Side-chain replacements in an antibody Fv directed at a Bacteroidota ABM domain protein

A helical phenylalanine, lying within reach of a strand methionine, distinguishes the site considered here on an ABM domain-containing protein from Bacteroidota. Glutamines and charged residues border this nonpolar patch. All structures and outcomes below are computational predictions, and none has been tested by experiment.

Target sequence: METQTFMLLAEVTVLPEHLAEITALAKATLIPTLREPGCEIFVQTAKQDDPNTLIFFEVFSSEAANQLHLDAPYTQAFFAGVQGKLAQKPTMTLLHHL

Starting Fv: VH: EVQLVESGGGLIQPGGSLRLSCAASGLFLFWYYMSWVRQAPGKGLEWVSVLSQSLKAYYAGSVKGRFTISRDNSKNTLYLQMNSLRAEDTAVYYCARVRPRGAFAVWGQGTTVTVSS VL: DIQMTQSPSSLSASVGDRVTITCRASQSIDNDLNWYQQKPGKAPKLLIYAGSSLQSGVPSRFSGSGSGTDFTLTISSLQPEDFATYYCQQSYDDDQVTFGPGTKVDIK

Predicted complex (target, then binder):
Amino acid sequence: METQTFMLLAEVTVLPEHLAEITALAKATLIPTLREPGCEIFVQTAKQDDPNTLIFFEVFSSEAANQLHLDAPYTQAFFAGVQGKLAQKPTMTLLHHL
Amino acid sequence: EVQLVESGGGLIQPGGSLRLSCAASGLFLFWYYMSWVRQAPGKGLEWVSVLSQSLKAYYAGSVKGRFTISRDNSKNTLYLQMNSLRAEDTAVYYCARVRPRGAFAVWGQGTTVTVSS
Amino acid sequence: DIQMTQSPSSLSASVGDRVTITCRASQSIDNDLNWYQQKPGKAPKLLIYAGSSLQSGVPSRFSGSGSGTDFTLTISSLQPEDFATYYCQQSYDDDQVTFGPGTKVDIK
Repeated sequence: METQTFMLLAEVTVLPEHLAEITALAKATLIPTLREPGCEIFVQTAKQDDPNTLIFFEVFSSEAANQLHLDAPYTQAFFAGVQGKLAQKPTMTLLHHL
Repeated sequence: EVQLVESGGGLIQPGGSLRLSCAASGLFLFWYYMSWVRQAPGKGLEWVSVLSQSLKAYYAGSVKGRFTISRDNSKNTLYLQMNSLRAEDTAVYYCARVRPRGAFAVWGQGTTVTVSS
Repeated sequence: DIQMTQSPSSLSASVGDRVTITCRASQSIDNDLNWYQQKPGKAPKLLIYAGSSLQSGVPSRFSGSGSGTDFTLTISSLQPEDFATYYCQQSYDDDQVTFGPGTKVDIK
């Protein structure tokens, strides 16, 4: 049983010609994600010095709660929408609360 | 259009070692739980192993201590290291993406491992 | 480990028949029961998850029911392409997943 909070930072670097489209897809996930019972924090940002690089800071009540988020139709639409439109492979960094 | 493609199967003698690969396209493996499932000739499906998003690994009793599941995020590839192979390990090996509540939603086409003298 | 059994082990039926396959768990698994179809030489395909939820792209003639220990897969009107082996799988114990032995469905 996963009872520990699950905290991560995701980085997605978008090809410039697709930035507007991918940003819209990302924004479409915001409200549904915040409504998930297991979502504690969900913040969508971009780097000031490289706005094509989107940074997502996310906290879920458990790893299982994050898996439910990833399986959600709005998240799957985002994943489908980014295919072939990223400048590099995305990264995910698991984090600890200090 | 998610695809999982297994490779690395072949003929090996008992006691040998083999590493299976599962290359993914259309998804990034580091997001998901991933599993290996096998099927001996003429037999049913047998779960082998699962790797969680945070790299926690679980194994069926029949393979525990001999098999190791892992992934390489840079290659977007899942692995199954199989050591001390036995005749009863002969099977088609599938990799699968696990959805919440544990169903196997996406399957590869399998790779065949034959353990024989 | 949670033991899964299936009944019948095989059956023959005609196109248009209603087919019922049962799966039993050795202990309660709530509704953490999944159903797969496998055709010869092919990988399994998910049909039903969480006892009764239909996977995307699966025809509506397939349905799942049950909870606890007893589960049923129903094909309301058997089609020629439904010739396959069907497996149940419990996911209640996510540390030790188990499949049922399979039910082979032959078309008369």

The prefixes H: and L: mark the binder's heavy and light chains, and unprefixed residues belong to the target. Numbering is sequential along each chain and follows no antibody scheme. Each mutant is made from, and compared with, the reference: the best design so far, initially the starting Fv.

(1) H:Y32I replaces a CDR-H1 tyrosine that hydrogen-bonds to Gln76 and rests against Phe79. The predicted grip on the target loosens. No reliable bound arrangement emerges, perhaps because isoleucine supplies neither the hydroxyl nor the aromatic ring.

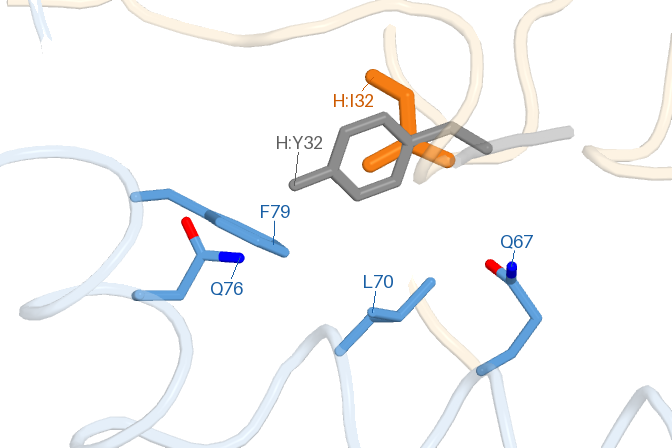
H:Y32I with Gln67, Leu70, Gln76 and Phe79, showing the old side chain in gray, the new one in orange and target residues in blue. The close-ups each come from a single predicted structure, whose polar contacts are dashed; some don't hold up in repeat predictions, and the text doesn't count them.

(2) H:L29V shortens a CDR-H1 leucine with no steady target contact. The computed effect on binding, judged against the reference, is a reduction. The mutant cannot be placed with confidence, and direct contacts offer no explanation; the leucine may support the loop from within.

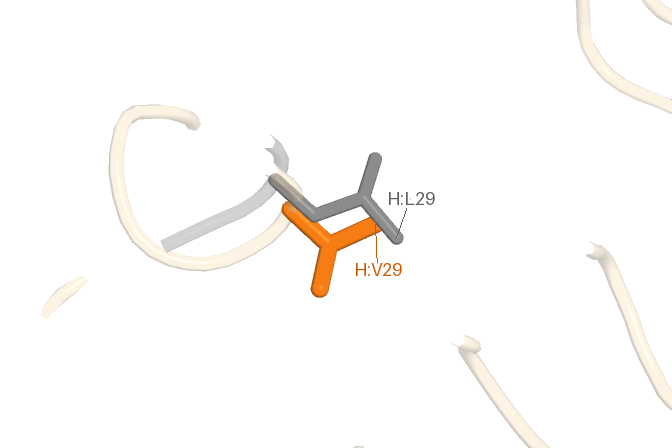
H:L29V, with no target residue near enough to draw.

(3) H:K56E reverses the charge of a CDR-H2 lysine that makes no lasting contact with the target. Versus the reference, the mutant is predicted to bind far worse. Its placement is uncertain. No lost contact accounts for this, although repulsion from nearby acidic residues of the target is plausible.

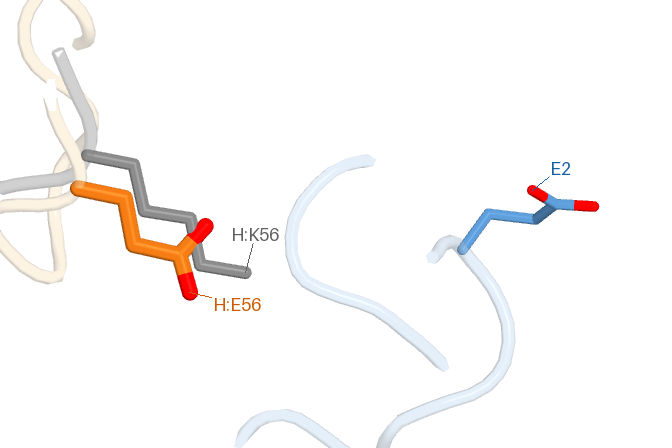
H:K56E with the target's Glu2.

(4) H:R99M replaces a CDR-H3 arginine that lies against Asp71 and forms a salt bridge with it. The replacement is expected to weaken binding. No dependable complex results, possibly because methionine retains much of the length but none of the charge.

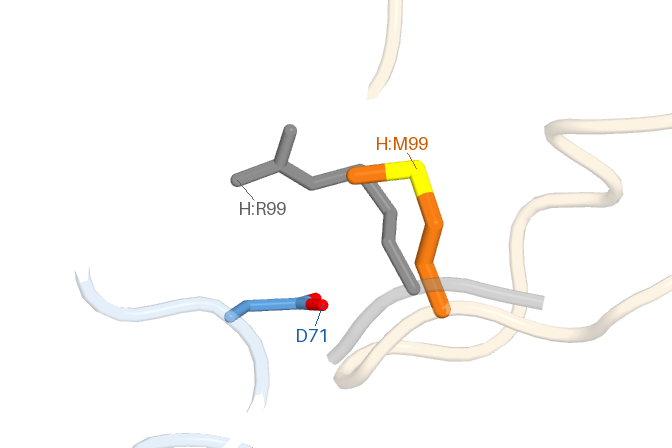
H:R99M with the target's Asp71.

(5) H:Y33L removes a CDR-H1 ring that covers Glu63 and Gln67. Relative to the reference, the modelled mutant probably binds worse. Its contacts are unresolved, but a branched hydrocarbon may suit these polar neighbours less well than a flat, hydroxyl-bearing ring.

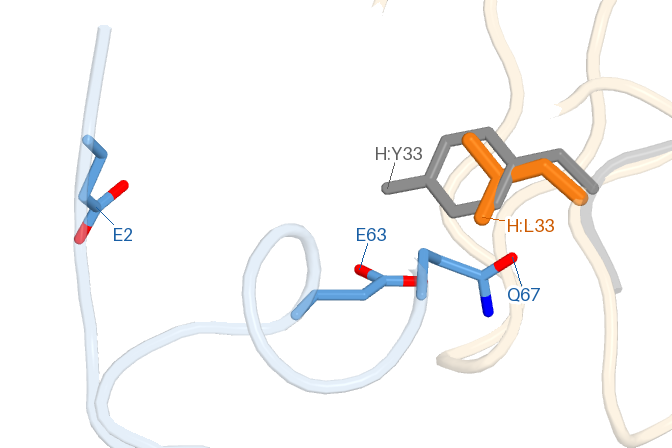
H:Y33L with Glu2, Glu63 and Gln67.

(6) H:W31F+H:R99M alters both the arginine paired with Asp71 and a CDR-H1 tryptophan that touches Leu70, Phe79 and Met92 and has a backbone hydrogen bond to Gln67. The predicted grip loosens. No trustworthy pose is found. Since H:R99M is unfavorable alone, the result says little about phenylalanine at H:31.

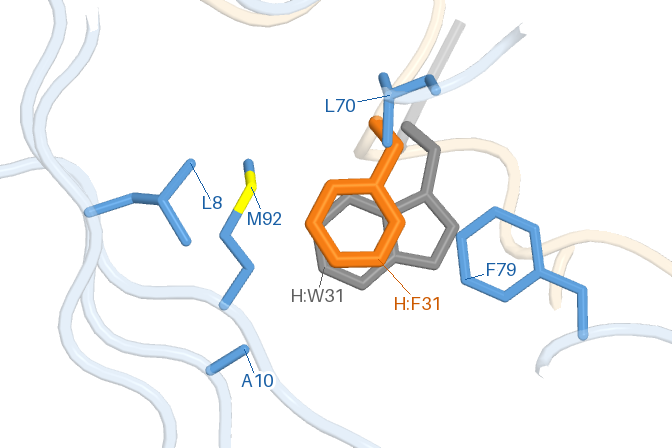
H:W31F with Leu8, Ala10, Leu70, Phe79 and Met92.

(7) H:L27I moves the branch point of a CDR-H1 side chain that has no persistent target contact. The computed effect is a reduction in binding. The bound geometry is uncertain and contacts do not explain the loss, though branching nearer the backbone could disturb the loop.

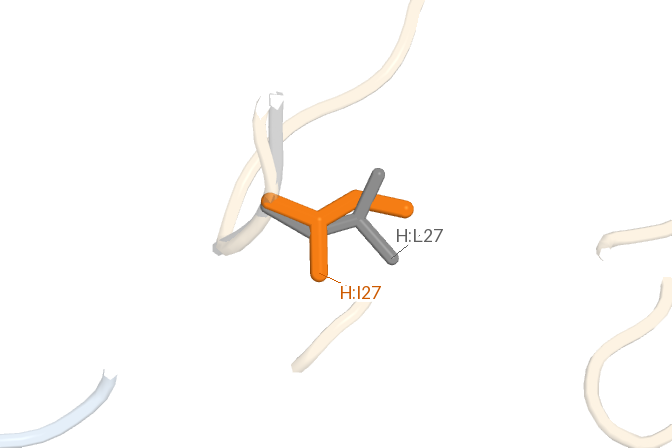
H:L27I, with no target residue within drawing distance.

(8) H:F30W enlarges a CDR-H1 ring lying along Pro90, Thr91 and Met92. Versus the reference, the mutant binds worse in the prediction. It finds no convincing position, which suggests that the larger indole fits this stretch poorly.

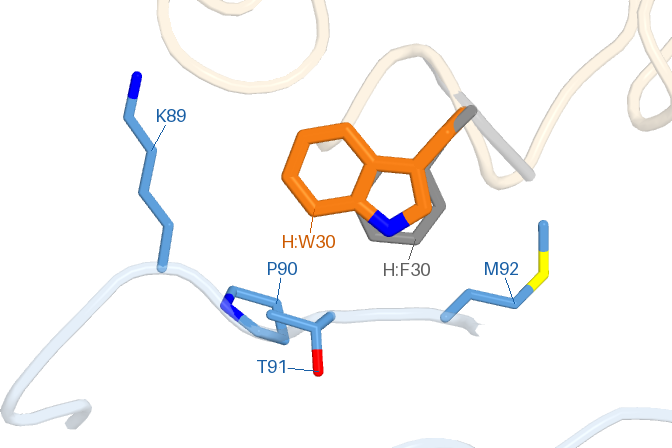
H:F30W with Lys89, Pro90, Thr91 and Met92.

(9) H:S54Y replaces a CDR-H2 serine that hydrogen-bonds to Glu63 through both backbone and side chain. This is expected to weaken binding greatly. The complex is not reliably defined; tyrosine is probably too long to reproduce serine's close approach to the carboxylate.

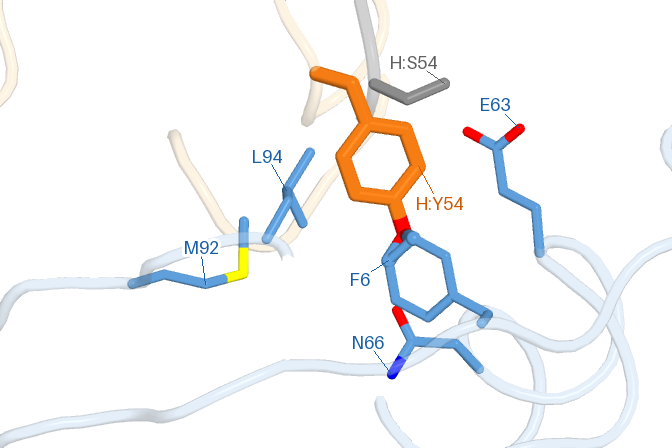
H:S54Y with Phe6, Glu63, Asn66, Met92 and Leu94.

(10) H:F30E+H:W31F changes the phenylalanine beside Pro90, Thr91 and Met92 together with the tryptophan on Leu70, Phe79 and Met92. Relative to the reference, the modelled mutant probably binds better, and both replacements are carried forward. H:Glu30 forms a salt bridge with Lys89 and a hydrogen bond to the Met92 backbone, while H:Phe31 preserves the tryptophan's contacts. Elsewhere, H:Phe28 reaches Phe79, H:Tyr33 hydrogen-bonds to Glu63, and a backbone hydrogen bond to Lys89 passes from H:Ser74 to H:Asn73. Charge pairing beside a more compact ring may seat the loop better, but neither replacement can be credited alone.

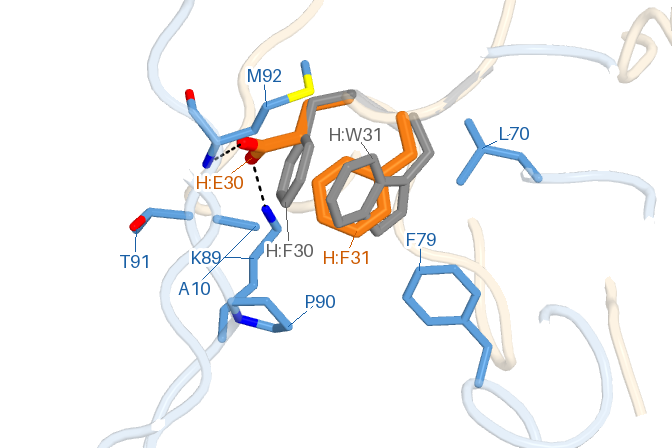
H:F30E+H:W31F with Ala10, Leu70, Phe79, Lys89, Pro90, Thr91 and Met92.

(11) H:F28W enlarges the CDR-H1 ring that now touches Phe79, Lys89 and Pro90. The predicted grip tightens, and this mutant becomes the reference. H:Trp28 keeps those partners and adds Val82, Gln83 and Leu86, apparently filling a largely nonpolar space between the target's helix and the following loop.

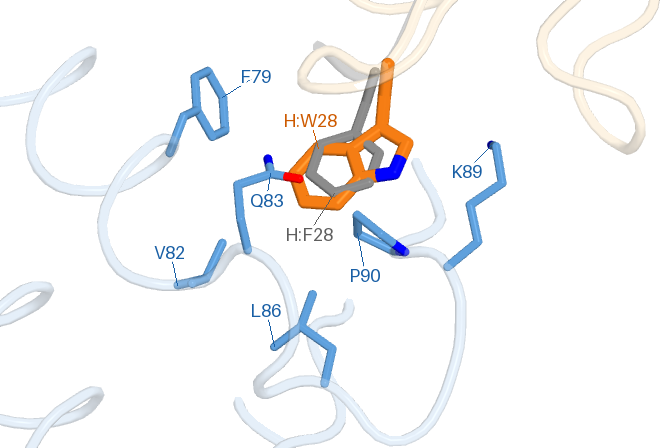
H:F28W with Phe79, Val82, Gln83, Leu86, Lys89 and Pro90.

(12) H:R99M, now in the context of the altered CDR-H1, replaces the arginine that bridges to Asp71. Judged against the reference, the computed effect is a reduction in binding. Methionine only grazes Met1 and Asp71, and H:Gln53 and H:Ser54 lose contacts with Glu63. Together with mutant 4, this points to a need for positive charge here.

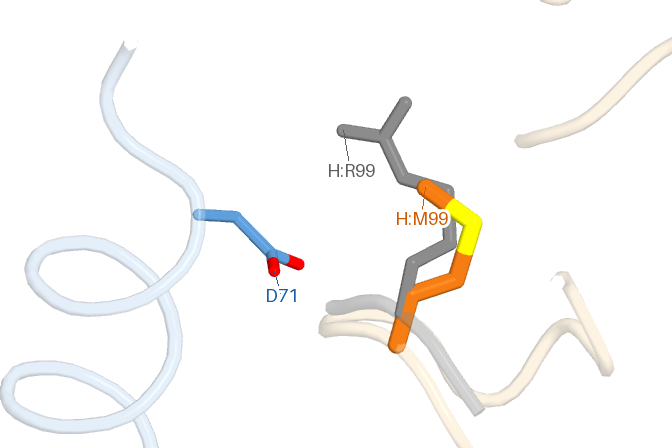
H:R99M beside Asp71.

(13) H:R97P replaces the other CDR-H3 arginine salt-bridged to Asp71. Versus the reference, the mutant is predicted to bind worse. Proline makes no stable target contact, and H:Gln53 loses its hold on Glu63. The missing charge is a likely cause, although proline may also distort the base of the loop.

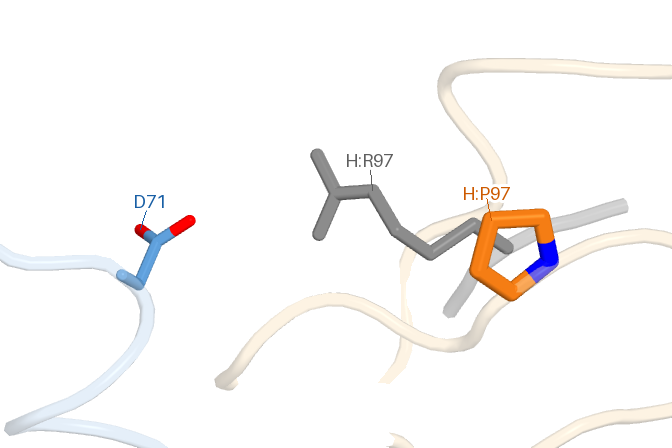
H:R97P with Asp71.

(14) H:P100V replaces a CDR-H3 proline nestled against Gln67, Leu68 and Asp71. It is expected to weaken binding. Valine still touches Leu68 and gains a backbone hydrogen bond to Asp71, but no longer leans on Gln67 or Asp71. H:Glu30 settles against Met92, while CDR-H2 loses hydrogen bonds to Glu63 and Gln67. The branched side chain may prevent a close approach to the helix.

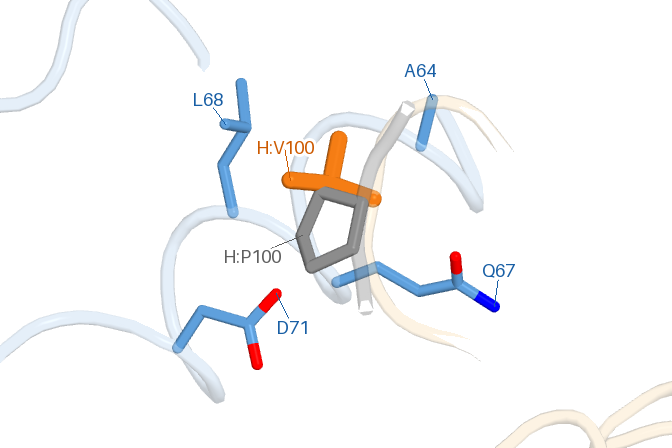
H:P100V with Ala64, Gln67, Leu68 and Asp71.

(15) H:E30V+H:P100Q replaces the glutamate paired with Lys89 and the proline against Gln67, Leu68 and Asp71. Relative to the reference, the modelled mutant probably binds far worse. No credible bound structure is obtained. Loss of the salt bridge and added bulk at H:100 could both contribute, and their effects cannot be separated.

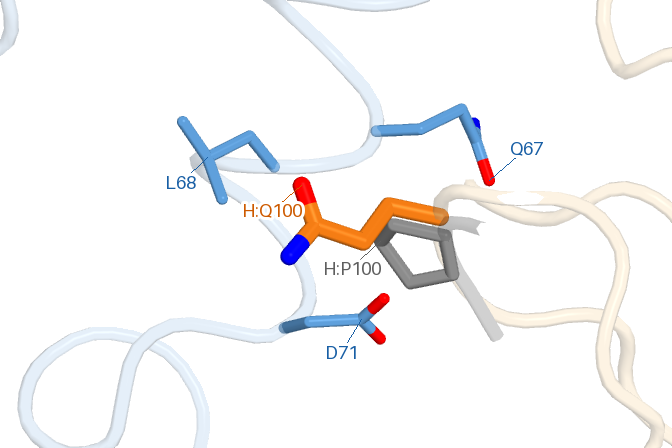
H:P100Q with Gln67, Leu68 and Asp71.

(16) H:P100L puts leucine where the proline meets Gln67, Leu68 and Asp71. The predicted grip loosens markedly. Like valine, leucine touches Leu68 and hydrogen-bonds to Asp71 through its backbone while giving up Gln67. H:Arg99 gains packing against Asp71, but H:Gln53 and H:Ser54 lose their backbone bonds to Glu63. The heavier penalty for the larger residue suggests crowding.

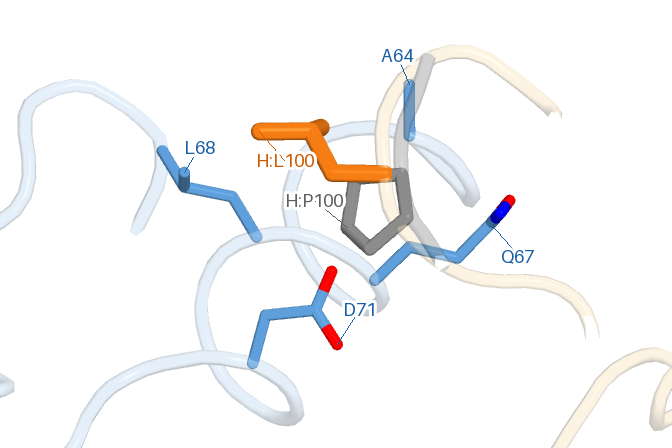
H:P100L with Ala64, Gln67, Leu68 and Asp71.

(17) H:P100A substitutes alanine for the same proline on Gln67, Leu68 and Asp71. The computed effect on binding is an improvement, and the mutant becomes the reference. Alanine stays against both Gln67 and Leu68 while forming the backbone hydrogen bond to Asp71, which proline, lacking an amide hydrogen, cannot donate. A small side chain probably allows that bond without crowding. H:Gln53 and H:Ser54 lose contacts with Glu63 here too, so those losses alone are unlikely to explain the valine and leucine results.

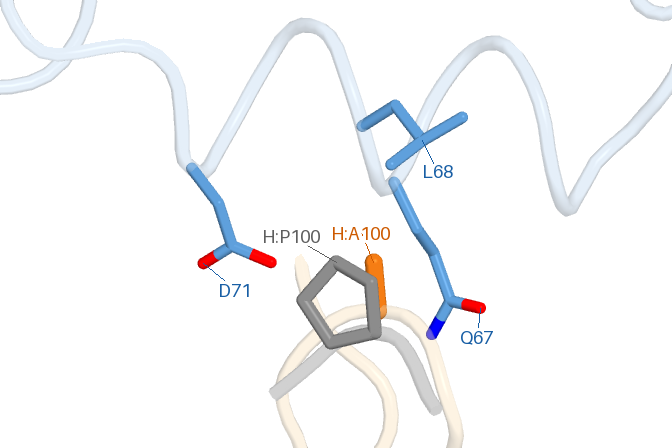
H:P100A with Gln67, Leu68 and Asp71.

(18) L:D32K reverses the charge of a CDR-L1 aspartate with no regular target contact. Versus the reference, the mutant is predicted to bind about equally well, and the replacement is not retained. Lysine also finds no steady partner, as might be expected for a position outside the interface.

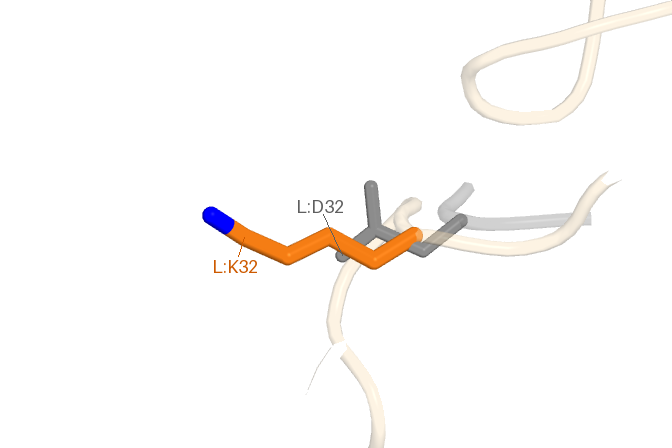
L:D32K, with no target residue close enough to show.

The best design overall is mutant 17, which carries H:F28W+H:F30E+H:W31F+H:P100A. It is predicted to bind far better than the starting Fv, although confidence in its modelled interface is only moderate.

Final Fv: VH: EVQLVESGGGLIQPGGSLRLSCAASGLWLEFYYMSWVRQAPGKGLEWVSVLSQSLKAYYAGSVKGRFTISRDNSKNTLYLQMNSLRAEDTAVYYCARVRARGAFAVWGQGTTVTVSS VL: DIQMTQSPSSLSASVGDRVTITCRASQSIDNDLNWYQQKPGKAPKLLIYAGSSLQSGVPSRFSGSGSGTDFTLTISSLQPEDFATYYCQQSYDDDQVTFGPGTKVDIK

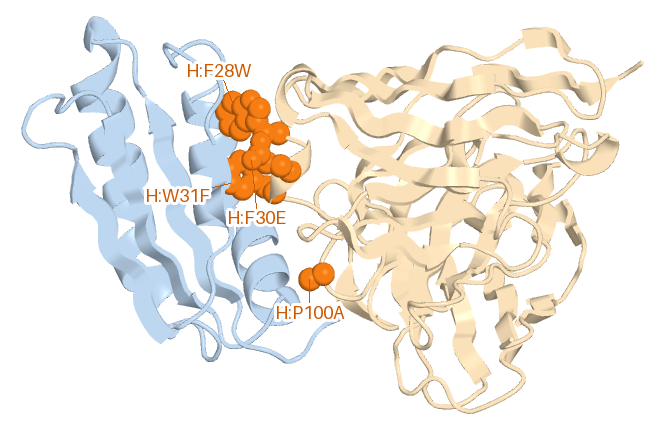
The whole final complex, with the target in pale blue, the binder in pale orange and the side chains that differ from the start as orange spheres.

For this target, the predictions favor an interface carried by the heavy-chain loops. In CDR-H1 they favor a large aromatic, H:Trp28, between Phe79 and Pro90, and the combination of acidic H:Glu30 beside Lys89 with H:Phe31 on Phe79 and Met92. Tyrosines at H:32 and H:33 combine packing with hydrogen bonds to Gln76 and Glu63, respectively. In CDR-H2, the small, polar H:Ser54 suits Glu63, while H:Gln53, which is never varied, engages Phe6 and Asn66. Asp71 is best met by arginines at H:97 and H:99, together with a small residue at H:100 whose backbone amide is free.

The predictions disfavor aliphatic substitutes for the two tyrosines, removal of either arginine, tryptophan at H:30, bulk at H:54 or H:100, and negative charge at H:56. They also favor keeping H:Leu27 and H:Leu29, where even conservative replacements lower computed binding despite the absence of steady target contacts.